# Side-chain replacements in a nanobody against a Mesorhizobium DNA ligase

The target is an ATP-dependent DNA ligase from an unclassified Mesorhizobium, possibly a single domain of it.

Target sequence: MDIIGVLREAGKPPMVLMADKGRYMGGAFVTFKADKRQALWDRVQGKVGAPPPKGMAKQKAEWLKPGLVGRVKFLKGEETLRHASLKDFREK

Starting nanobody, numbered sequentially along the chain: QLQLVESGGGLVQAGGSMRLSCAASRNIDDYLVGWHRQAPGKQRELVAKIEGGRTSYADSVKGRFTISRDNTKNTVYLQMNSLKVEDTAVYYCAALGMDNGLFYWGQGTQVTVSS

Computed backbone of the complex, before any changes:
Amino acid sequence: MDIIGVLREAGKPPMVLMADKGRYMGGAFVTFKADKRQALWDRVQGKVGAPPPKGMAKQKAEWLKPGLVGRVKFLKGEETLRHASLKDFREK
Amino acid sequence: QLQLVESGGGLVQAGGSMRLSCAASRNIDDYLVGWHRQAPGKQRELVAKIEGGRTSYADSVKGRFTISRDNTKNTVYLQMNSLKVEDTAVYYCAALGMDNGLFYWGQGTQVTVSS
């Protein structure tokens, strides 16, 4: 899935916003240990500055340029992410 | 809450030099700090970043720009040499908290390079 944004909520881990083939799928929490989290933030820093996707202008997030993808745990039988965690990431 | 204030922008002729400063309201040793720029009609882009002692640059500015840090002043600098008209943009300092993922942006400083 594409990582298209980063969102922060008070008292929760950071969340990445995910899309599949242009369709918004939901958020996934970032629960990595410090070294992997730093590697994620390093890639994110280079991608920030994109405009909000169409229809998402009211969503508060740091929106990302294309090229960052992530693997999430997908709940069986659901069409969108619910209570998901980011399991890995890479640049395309 | 971290506050970032950019300074040092202005008008400069092509081929000239300029140094930007990003003053932080507190210690930023544990932050990924970068300089971004946004030219009119374009998306904001990362041009330089510093983490600890490691630096990295966009291809368009390699060899001309240098990012550095003075931890005694909580300040990050961008030295810009051999400036080109294409370097004209609003330059933003950004800090990304490594533990919490929070982004902090300055308000920006205008750099205008005239031919």
């Amino acid at each position: 899935m594409d990582i298209i944004g980063v969102l922060r909520e008070a008292g929760k881990p950071p969340m990445v916003l995910m899309a599949d083939k242009g369709r918004y799928m939901g958020g996934a929490f970032v629960t990595f240990k410090a070294d992997k989290r730093q590697a994620l933030w390093d890639r994110v820093q280079g991608k920030v500055g994109a405009p909000p996707p169409k229809g998402m202008a009211k969503q508060k997030a740091e929106w990302l340029k294309p090229g960052l993808v992530g693997r999430v745990k997908f709940l069986k039988g659901e069409e969108t992410l619910r209570h998901a965690s980011l399991k890995d990431f890479r640049e395309k | 809450q971290l506050q970032l204030v950019e300074s040092g922008g202005g008008l400069v002729q092509a081929g000239g030099s300029m140094r930007l400063s990003c003053a932080a309201s507190r210690n930023i040793d544990d932050y990924l700090v970068g300089w971004h720029r946004q030219a009119p009609g374009k998306q904001r882009e990362l041009v330089a970043k510093i983490e600890g002692g490691r630096t990295s640059y966009a291809d368009s500015v390699k060899g001309r720009f240098t990012i550095s840090r003075d931890n005694t002043k909580n300040t990050v600098y961008l030295q810009m040499n051999s400036l080109k008209v294409e370097d004209t943009a609003v330059y933003y300092c950004a800090a990304l908290g490594m533990d919490n993922g929070l982004f902090y942006w300055g308000q920006g400083t205008q750099v205008t390079v005239s031919s």

All structures and binding effects described here are computed predictions, and none has been measured.

## Round 1: Phe103Asn

Binder Phe103, in CDR3, rests against target Val44, Val48 and Glu62. What happens to predicted binding with Phe103Asn is that it goes down. The variant cannot be placed reliably on the target, probably because a small amide cannot cover the valines as the ring does.

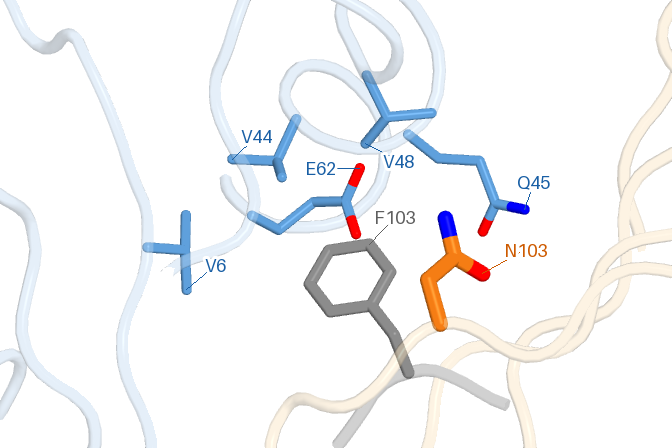
Phe103Asn near target Val44, Val48 and Glu62, with the old side chain gray, the new one orange and target residues blue. In every panel, a dashed line is a polar contact in that particular model; the description keeps to bonds found in a majority of the models.

## Round 2: Gly101Leu

Binder Gly101, also in CDR3, only grazes target Pro14 and Trp41. Introducing Gly101Leu decreases predicted affinity. No dependable pose emerges, and the loop may need glycine's small size or backbone freedom.

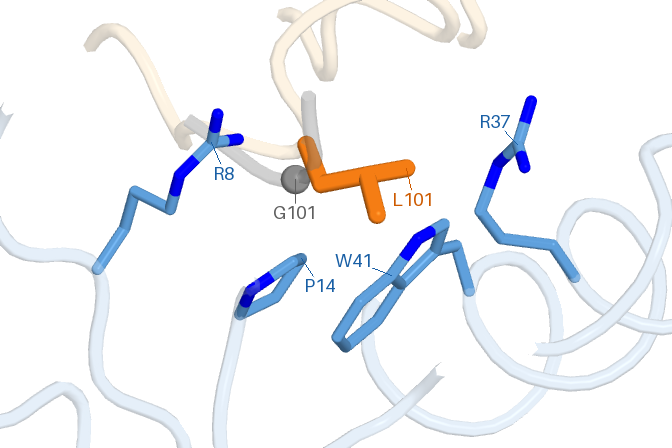
Gly101Leu with target Arg8, Pro14, Arg37 and Trp41.

## Round 3: Phe103His

Histidine replaces the binder's phenyl ring over target Val44, Val48 and Glu62. Phe103His is expected to lower affinity. The binding geometry is uncertain, but the result suggests that a smaller, more polar ring does not satisfy this largely hydrophobic patch.

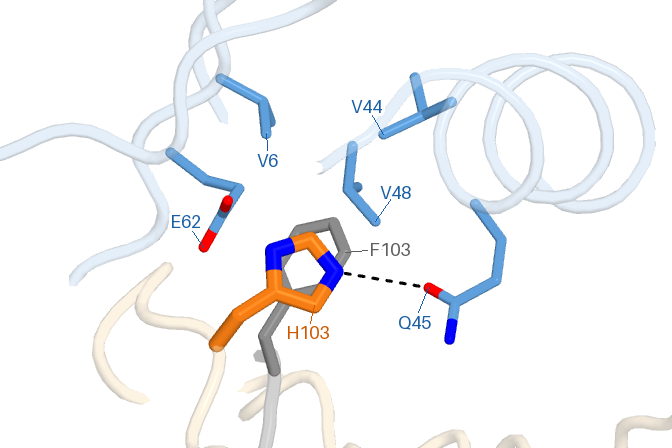
Phe103His with target Val44, Val48 and Glu62.

## Round 4: Leu96Glu

Binder Leu96, in CDR3, lies against Trp41 on a target helix. With Leu96Glu, predicted binding goes down. The model settles on no clear pose, plausibly because a carboxylate is costly to bury beside the indole ring.

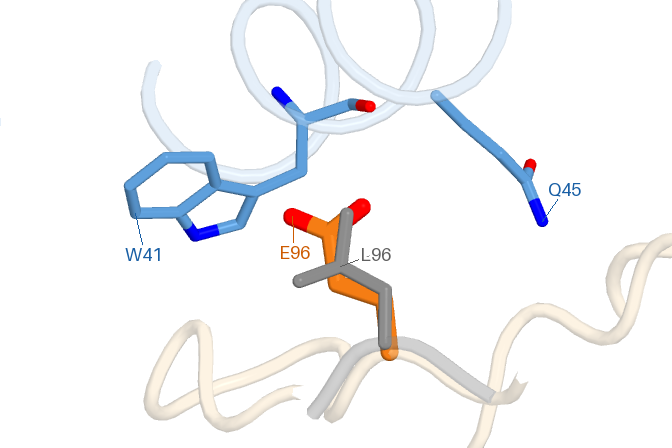
Leu96Glu, superimposed on the parent's pose, with target Trp41 and Gln45.

## Round 5: Leu32Val + Asp99Asn

Binder Leu32, in CDR1, touches target Trp41, Asp42 and Gln45, with a backbone hydrogen bond to the last. Binder Asp99, in CDR3, forms a salt bridge with target Arg37. Introducing Leu32Val + Asp99Asn decreases predicted affinity. The new contacts cannot be assigned with confidence. Losing the charge pair or adding a β-branched side chain could each be responsible.

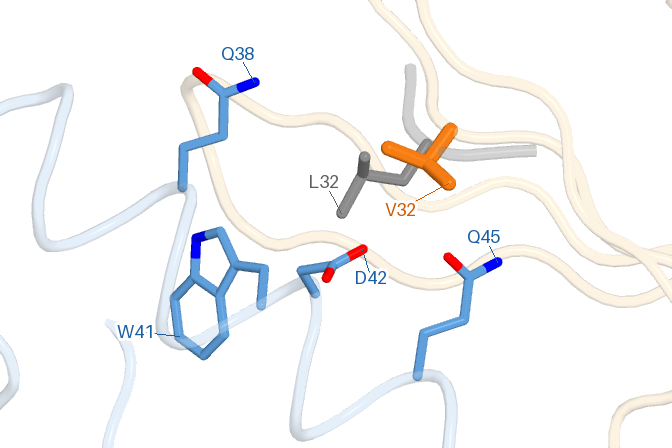
Leu32Val with target Gln38, Trp41, Asp42 and Gln45.

## Round 6: Leu32Ser

Serine replaces binder Leu32, which sits against target Trp41, Asp42 and Gln45. Leu32Ser is expected to raise affinity, and the variant succeeds the starting design as the parent sequence.

Ser32 keeps the backbone hydrogen bond to target Gln45 and adds a side-chain bond to it. Binder Leu96 now reaches that glutamine too, while binder Met98 trades its backbone bond to target Trp41 for packing against it. A small hydroxyl side chain probably suits this polar stretch of helix and lets its neighbors settle closer.

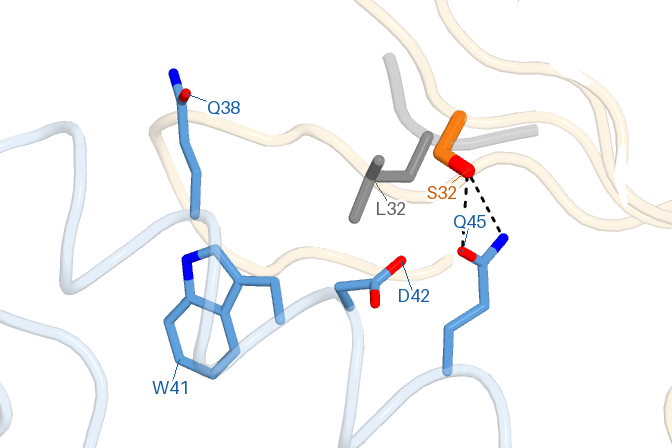
Leu32Ser with target Gln38, Trp41, Asp42 and Gln45.

## Round 7: Val33Met + Glu51Arg

Binder Val33, in CDR1, brushes target Gln45, and binder Glu51, in CDR2, lies near the like charge of target Asp42. What happens to predicted binding with Val33Met + Glu51Arg is that it goes up, and both replacements enter the parent sequence.

Met33 remains peripheral, Arg51 hydrogen-bonds to target Gln38, and binder Lys49 gains contact with target Gln45. Relief of charge repulsion is a plausible cause, although the two replacements are not tested separately.

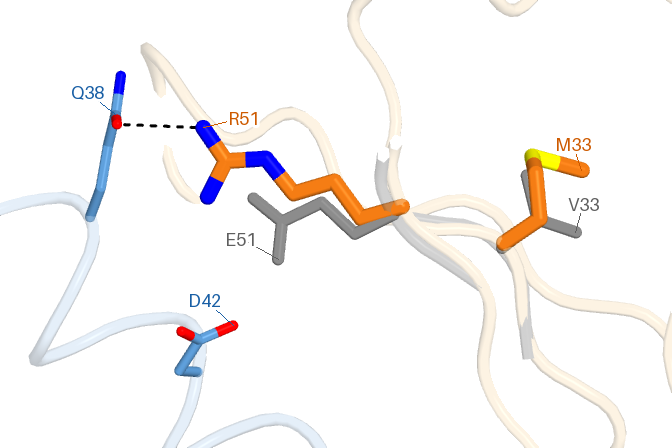
Val33Met + Glu51Arg with target Gln38 and Asp42.

## Round 8: Met98Glu

Binder Met98, in CDR3, lies across target Gln38 and Trp41. Introducing Met98Glu sharply decreases predicted affinity. Glu98 makes only a backbone hydrogen bond to target Trp41, suggesting that a charged group cannot substitute for methionine's nonpolar surface.

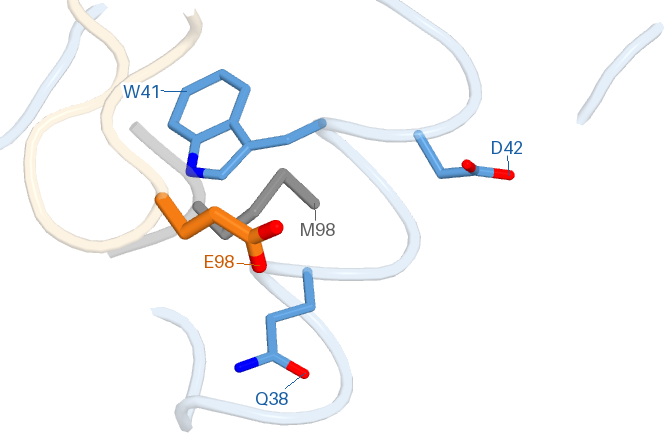
Met98Glu with target Gln38, Trp41 and Asp42.

## Round 9: Asn100Thr

Binder Asn100, in CDR3, makes a backbone hydrogen bond to target Arg8. Asn100Thr is expected to leave affinity essentially intact, and the parent sequence keeps asparagine. Threonine makes the same bond, which apparently depends little on which of the two side chains is present.

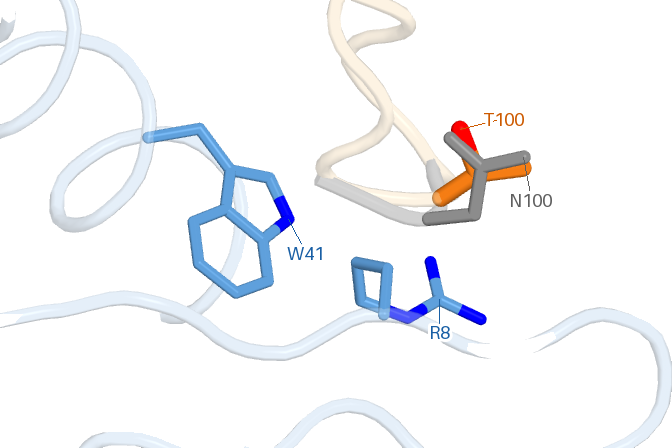
Asn100Thr with target Arg8 and Trp41.

## Round 10: Ser32Asn + Met98Leu

Binder Ser32 hydrogen-bonds to target Gln45, while binder Met98 covers target Gln38 and Trp41. With Ser32Asn + Met98Leu, predicted binding goes down steeply.

Asn32 bonds to target Asp42 and Gln45, but Leu98 retains only the Gln38 contact, and binder Asn100 loses its bond to target Arg8. Lost packing on the tryptophan may outweigh the new polar contact, though either replacement could contribute.

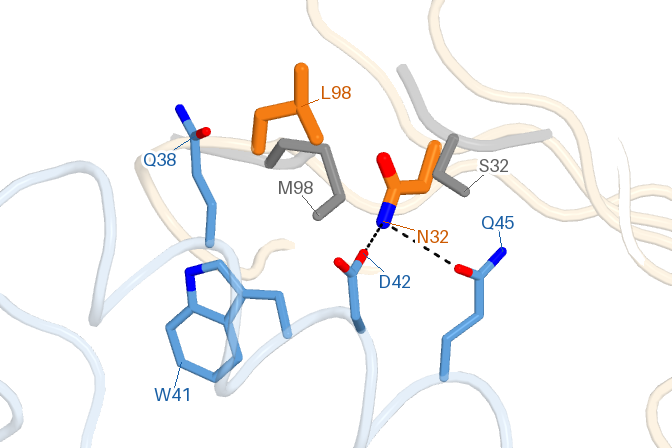
Ser32Asn + Met98Leu with target Gln38, Trp41, Asp42 and Gln45.

## Round 11: Ser32Tyr + Gly101His

Binder Ser32 bonds to target Gln45, and binder Gly101 lightly touches target Val6, Arg8 and Trp41. Introducing Ser32Tyr + Gly101His decreases predicted affinity.

Tyr32 gives up the Gln45 bonds to lean on target Gln38 and Trp41, while His101 finds no stable partner. Binder Leu96, Met98 and Asp99 lose contacts with target Gln45, Gln38 and Arg37, respectively. Added bulk at either position may displace CDR3.

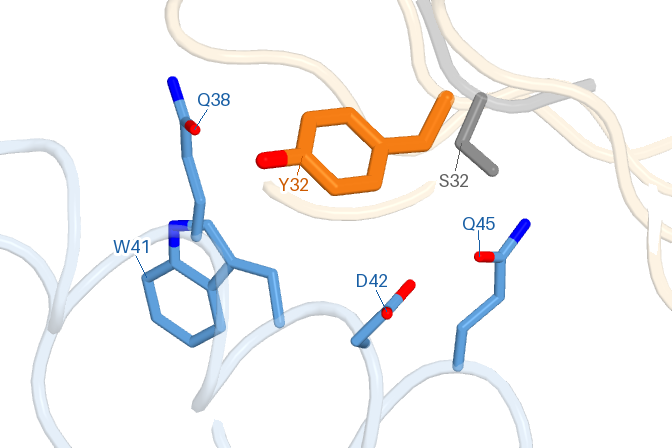
Ser32Tyr with target Gln38, Trp41, Asp42 and Gln45.

## Round 12: Met98Arg

Arginine replaces binder Met98 over target Gln38 and Trp41. Met98Arg is expected to lower affinity greatly.

Arg98 makes only a backbone bond to target Trp41. Binder Ser32 loses its backbone bond to target Gln45, and binder Lys49 its salt bridge to target Asp42. Since both charges fare poorly at position 98, nonpolar packing is the likely requirement.

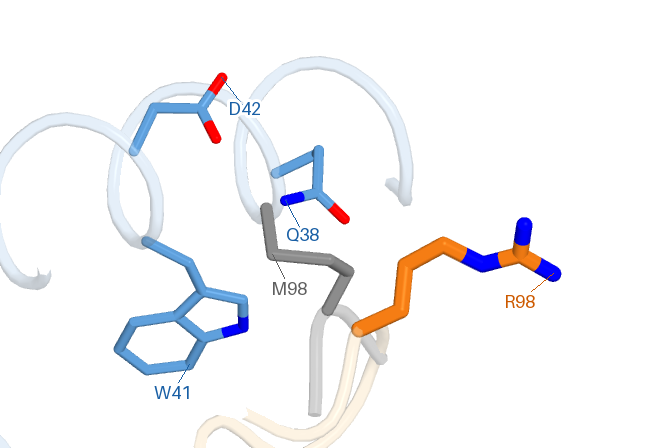
Met98Arg with target Gln38, Trp41 and Asp42.

## Round 13: Gly97Asp + Asn100Trp

In the binder's CDR3, Gly97 skims target Trp41 and Asn100 has its backbone bond to target Arg8. What happens to predicted binding with Gly97Asp + Asn100Trp is that it goes up, and both join the parent sequence.

Asp97 still scarcely meets the target, Trp100 lies against target Arg8 and Pro14, and binder Met98 regains a backbone bond to target Trp41. The gain could come from the indole's broad surface, from a less flexible loop once Gly97 is replaced, or from both.

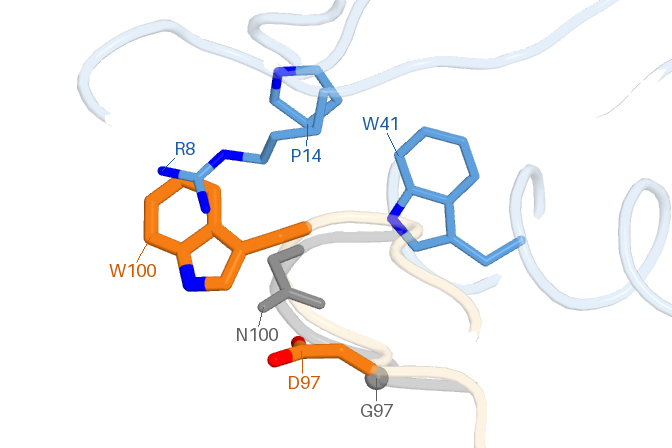
Gly97Asp + Asn100Trp with target Arg8, Pro14 and Trp41.

## Round 14: Gly101Ile

Binder Gly101 now makes glancing contact with target Val6 and Trp41. Introducing Gly101Ile strongly decreases predicted affinity.

Ile101 packs against target Val6, Pro14, Trp41 and Val44, while a salt bridge from binder framework Arg44 to target Glu62 disappears. These contacts do not readily explain so large a loss. The branched side chain may strain a loop shape that glycine permits.

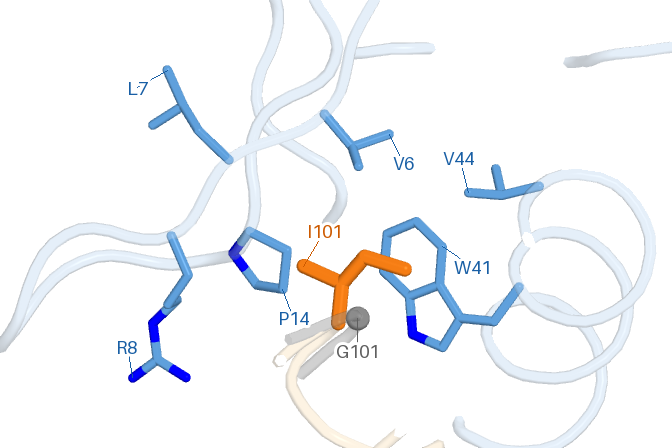
Gly101Ile with target Val6, Pro14, Trp41 and Val44.

## Round 15: Trp100Tyr + Gly101Leu

Binder Trp100 covers target Arg8 and Pro14, and binder Gly101 just reaches target Val6 and Trp41. Trp100Tyr + Gly101Leu is expected to lower affinity.

Tyr100 touches target Arg8 and makes a backbone bond to it, and Leu101 meets target Val6, Pro14 and Trp41. Binder Asp99 loses its backbone bond to target Arg37. Leucine is the likelier cause, since it is also unfavorable alone in round 2.

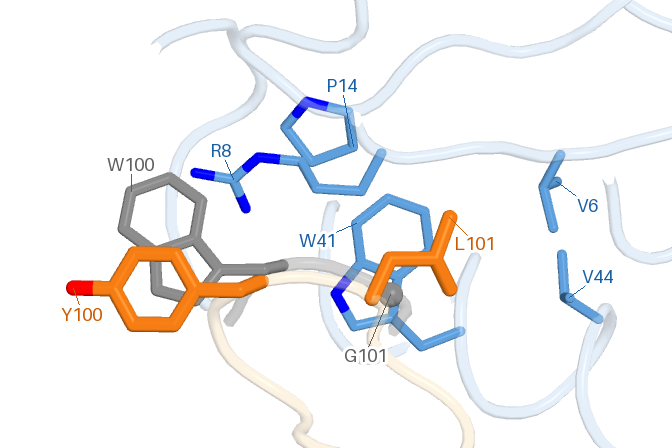
Trp100Tyr + Gly101Leu with target Val6, Arg8, Pro14 and Trp41.

## Round 16: Trp100Thr

Threonine replaces the binder indole that rests on target Arg8 and Pro14. With Trp100Thr, predicted binding stays about level, and the parent sequence keeps tryptophan.

Thr100 exchanges that packing for a backbone bond to target Arg8, and binder Met98 loses its backbone bond to target Trp41. The indole appears dispensable, which hints that Asp97 contributes to the gain in round 13.

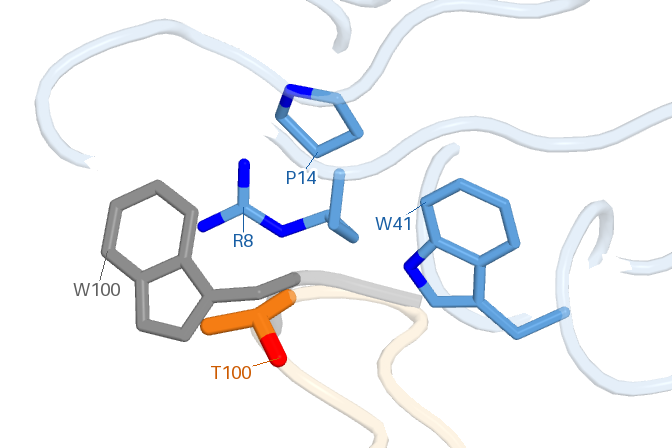
Trp100Thr with target Arg8, Pro14 and Trp41.

## Round 17: Arg51Asn

Binder Arg51 hydrogen-bonds to target Gln38. Introducing Arg51Asn leaves predicted affinity about unchanged, and arginine stays.

Asn51 has no persistent target contact, and the bridge from binder Arg44 to target Glu62 is lost. The gain in round 7 may therefore owe more to removing glutamate, or to Met33, than to arginine's hydrogen bond.

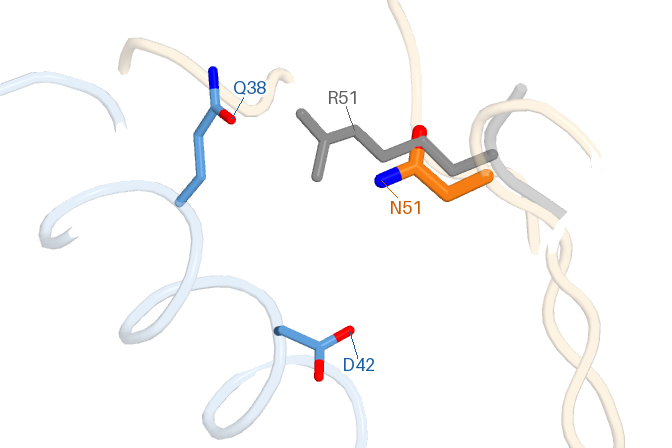
Arg51Asn with target Gln38 and Asp42.

## Round 18: Leu102Val

Binder Leu102, in CDR3, makes only marginal contact with target Arg8 in the parent sequence. Leu102Val is expected to raise affinity and is carried forward.

Val102 fits against target Arg8, perhaps because a shorter, β-branched side chain sits more snugly on that loop. The bridge from binder Arg44 to target Glu62 again disappears, so it seems to matter little.

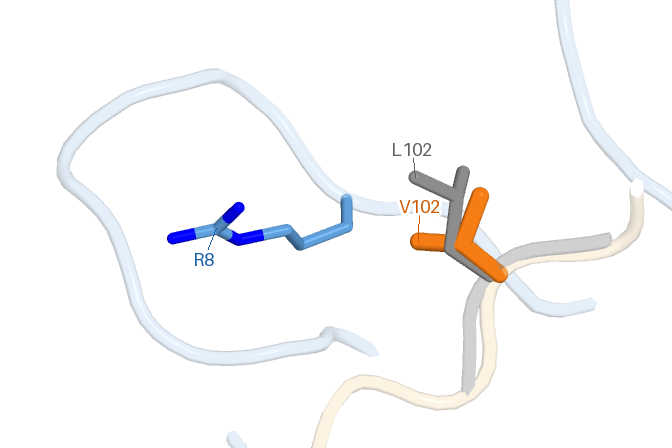
Leu102Val with target Arg8.

## Round 19: Gly101Val + Phe103Arg

Binder Gly101 grazes target Val6 and Trp41, while binder Phe103 contacts target Val44, Gln45, Val48 and Glu62. What happens to predicted binding with Gly101Val + Phe103Arg is that it goes down sharply. No reliable pose results. Crowding at position 101 and charge on the valine patch would both fit earlier rounds, but their effects cannot be separated.

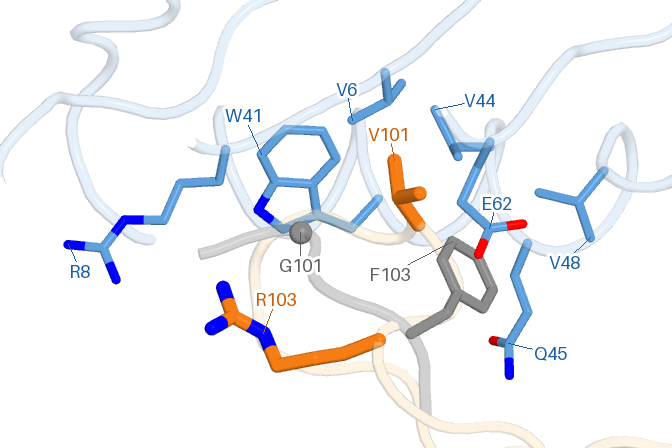
Gly101Val + Phe103Arg, superimposed on the parent's pose, with target Val6, Trp41, Val44, Val48 and Glu62.

## The resulting design

The best design overall is that of round 18, carrying Leu32Ser + Val33Met + Glu51Arg + Gly97Asp + Asn100Trp + Leu102Val. It is predicted to bind far better than the starting nanobody, and its interface is modelled with confidence.

Final sequence: QLQLVESGGGLVQAGGSMRLSCAASRNIDDYSMGWHRQAPGKQRELVAKIRGGRTSYADSVKGRFTISRDNTKNTVYLQMNSLKVEDTAVYYCAALDMDWGVFYWGQGTQVTVSS

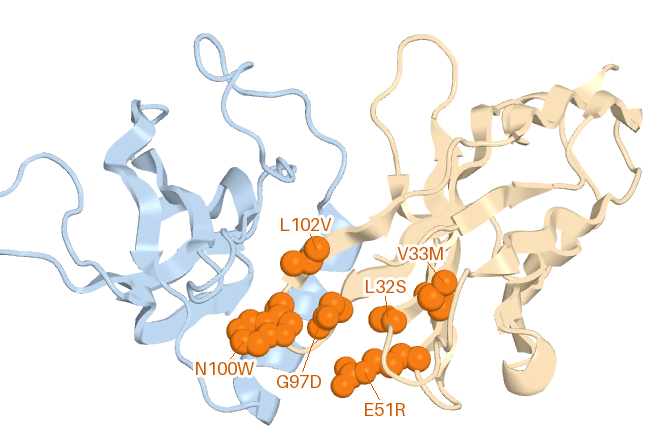
The final complex, with the target pale blue, the binder pale orange and side chains that differ from the start as orange spheres.

## What the target asks of a binder

The predictions favor nonpolar side chains along the target surface from Gln38 to Val48. Binder Leu96 and Met98 cover target Trp41, and binder Phe103 covers target Val44 and Val48. Beside them, position 101 is best left as glycine, even though larger residues can touch more of the target.

At the polar edge, the predictions favor a small hydrogen-bonding serine at binder position 32, facing target Gln45, and a neutral or positive residue at 51, near target Asp42. The final model has salt bridges from binder Lys49 and Arg51 to target Asp42 and from binder Asp99 to target Arg37. Near target Arg8, valine is preferred to leucine at binder position 102, while position 100 tolerates both small and large side chains. Framework contacts, including binder Leu46 on target Gln45 and binder Trp105 on target Val48 and Glu62, appear in both the starting and final models but are untested.

The predictions argue against charge at binder positions 96 and 98, polar replacements at 103, added bulk at 101 and, less certainly, an acidic residue at 51.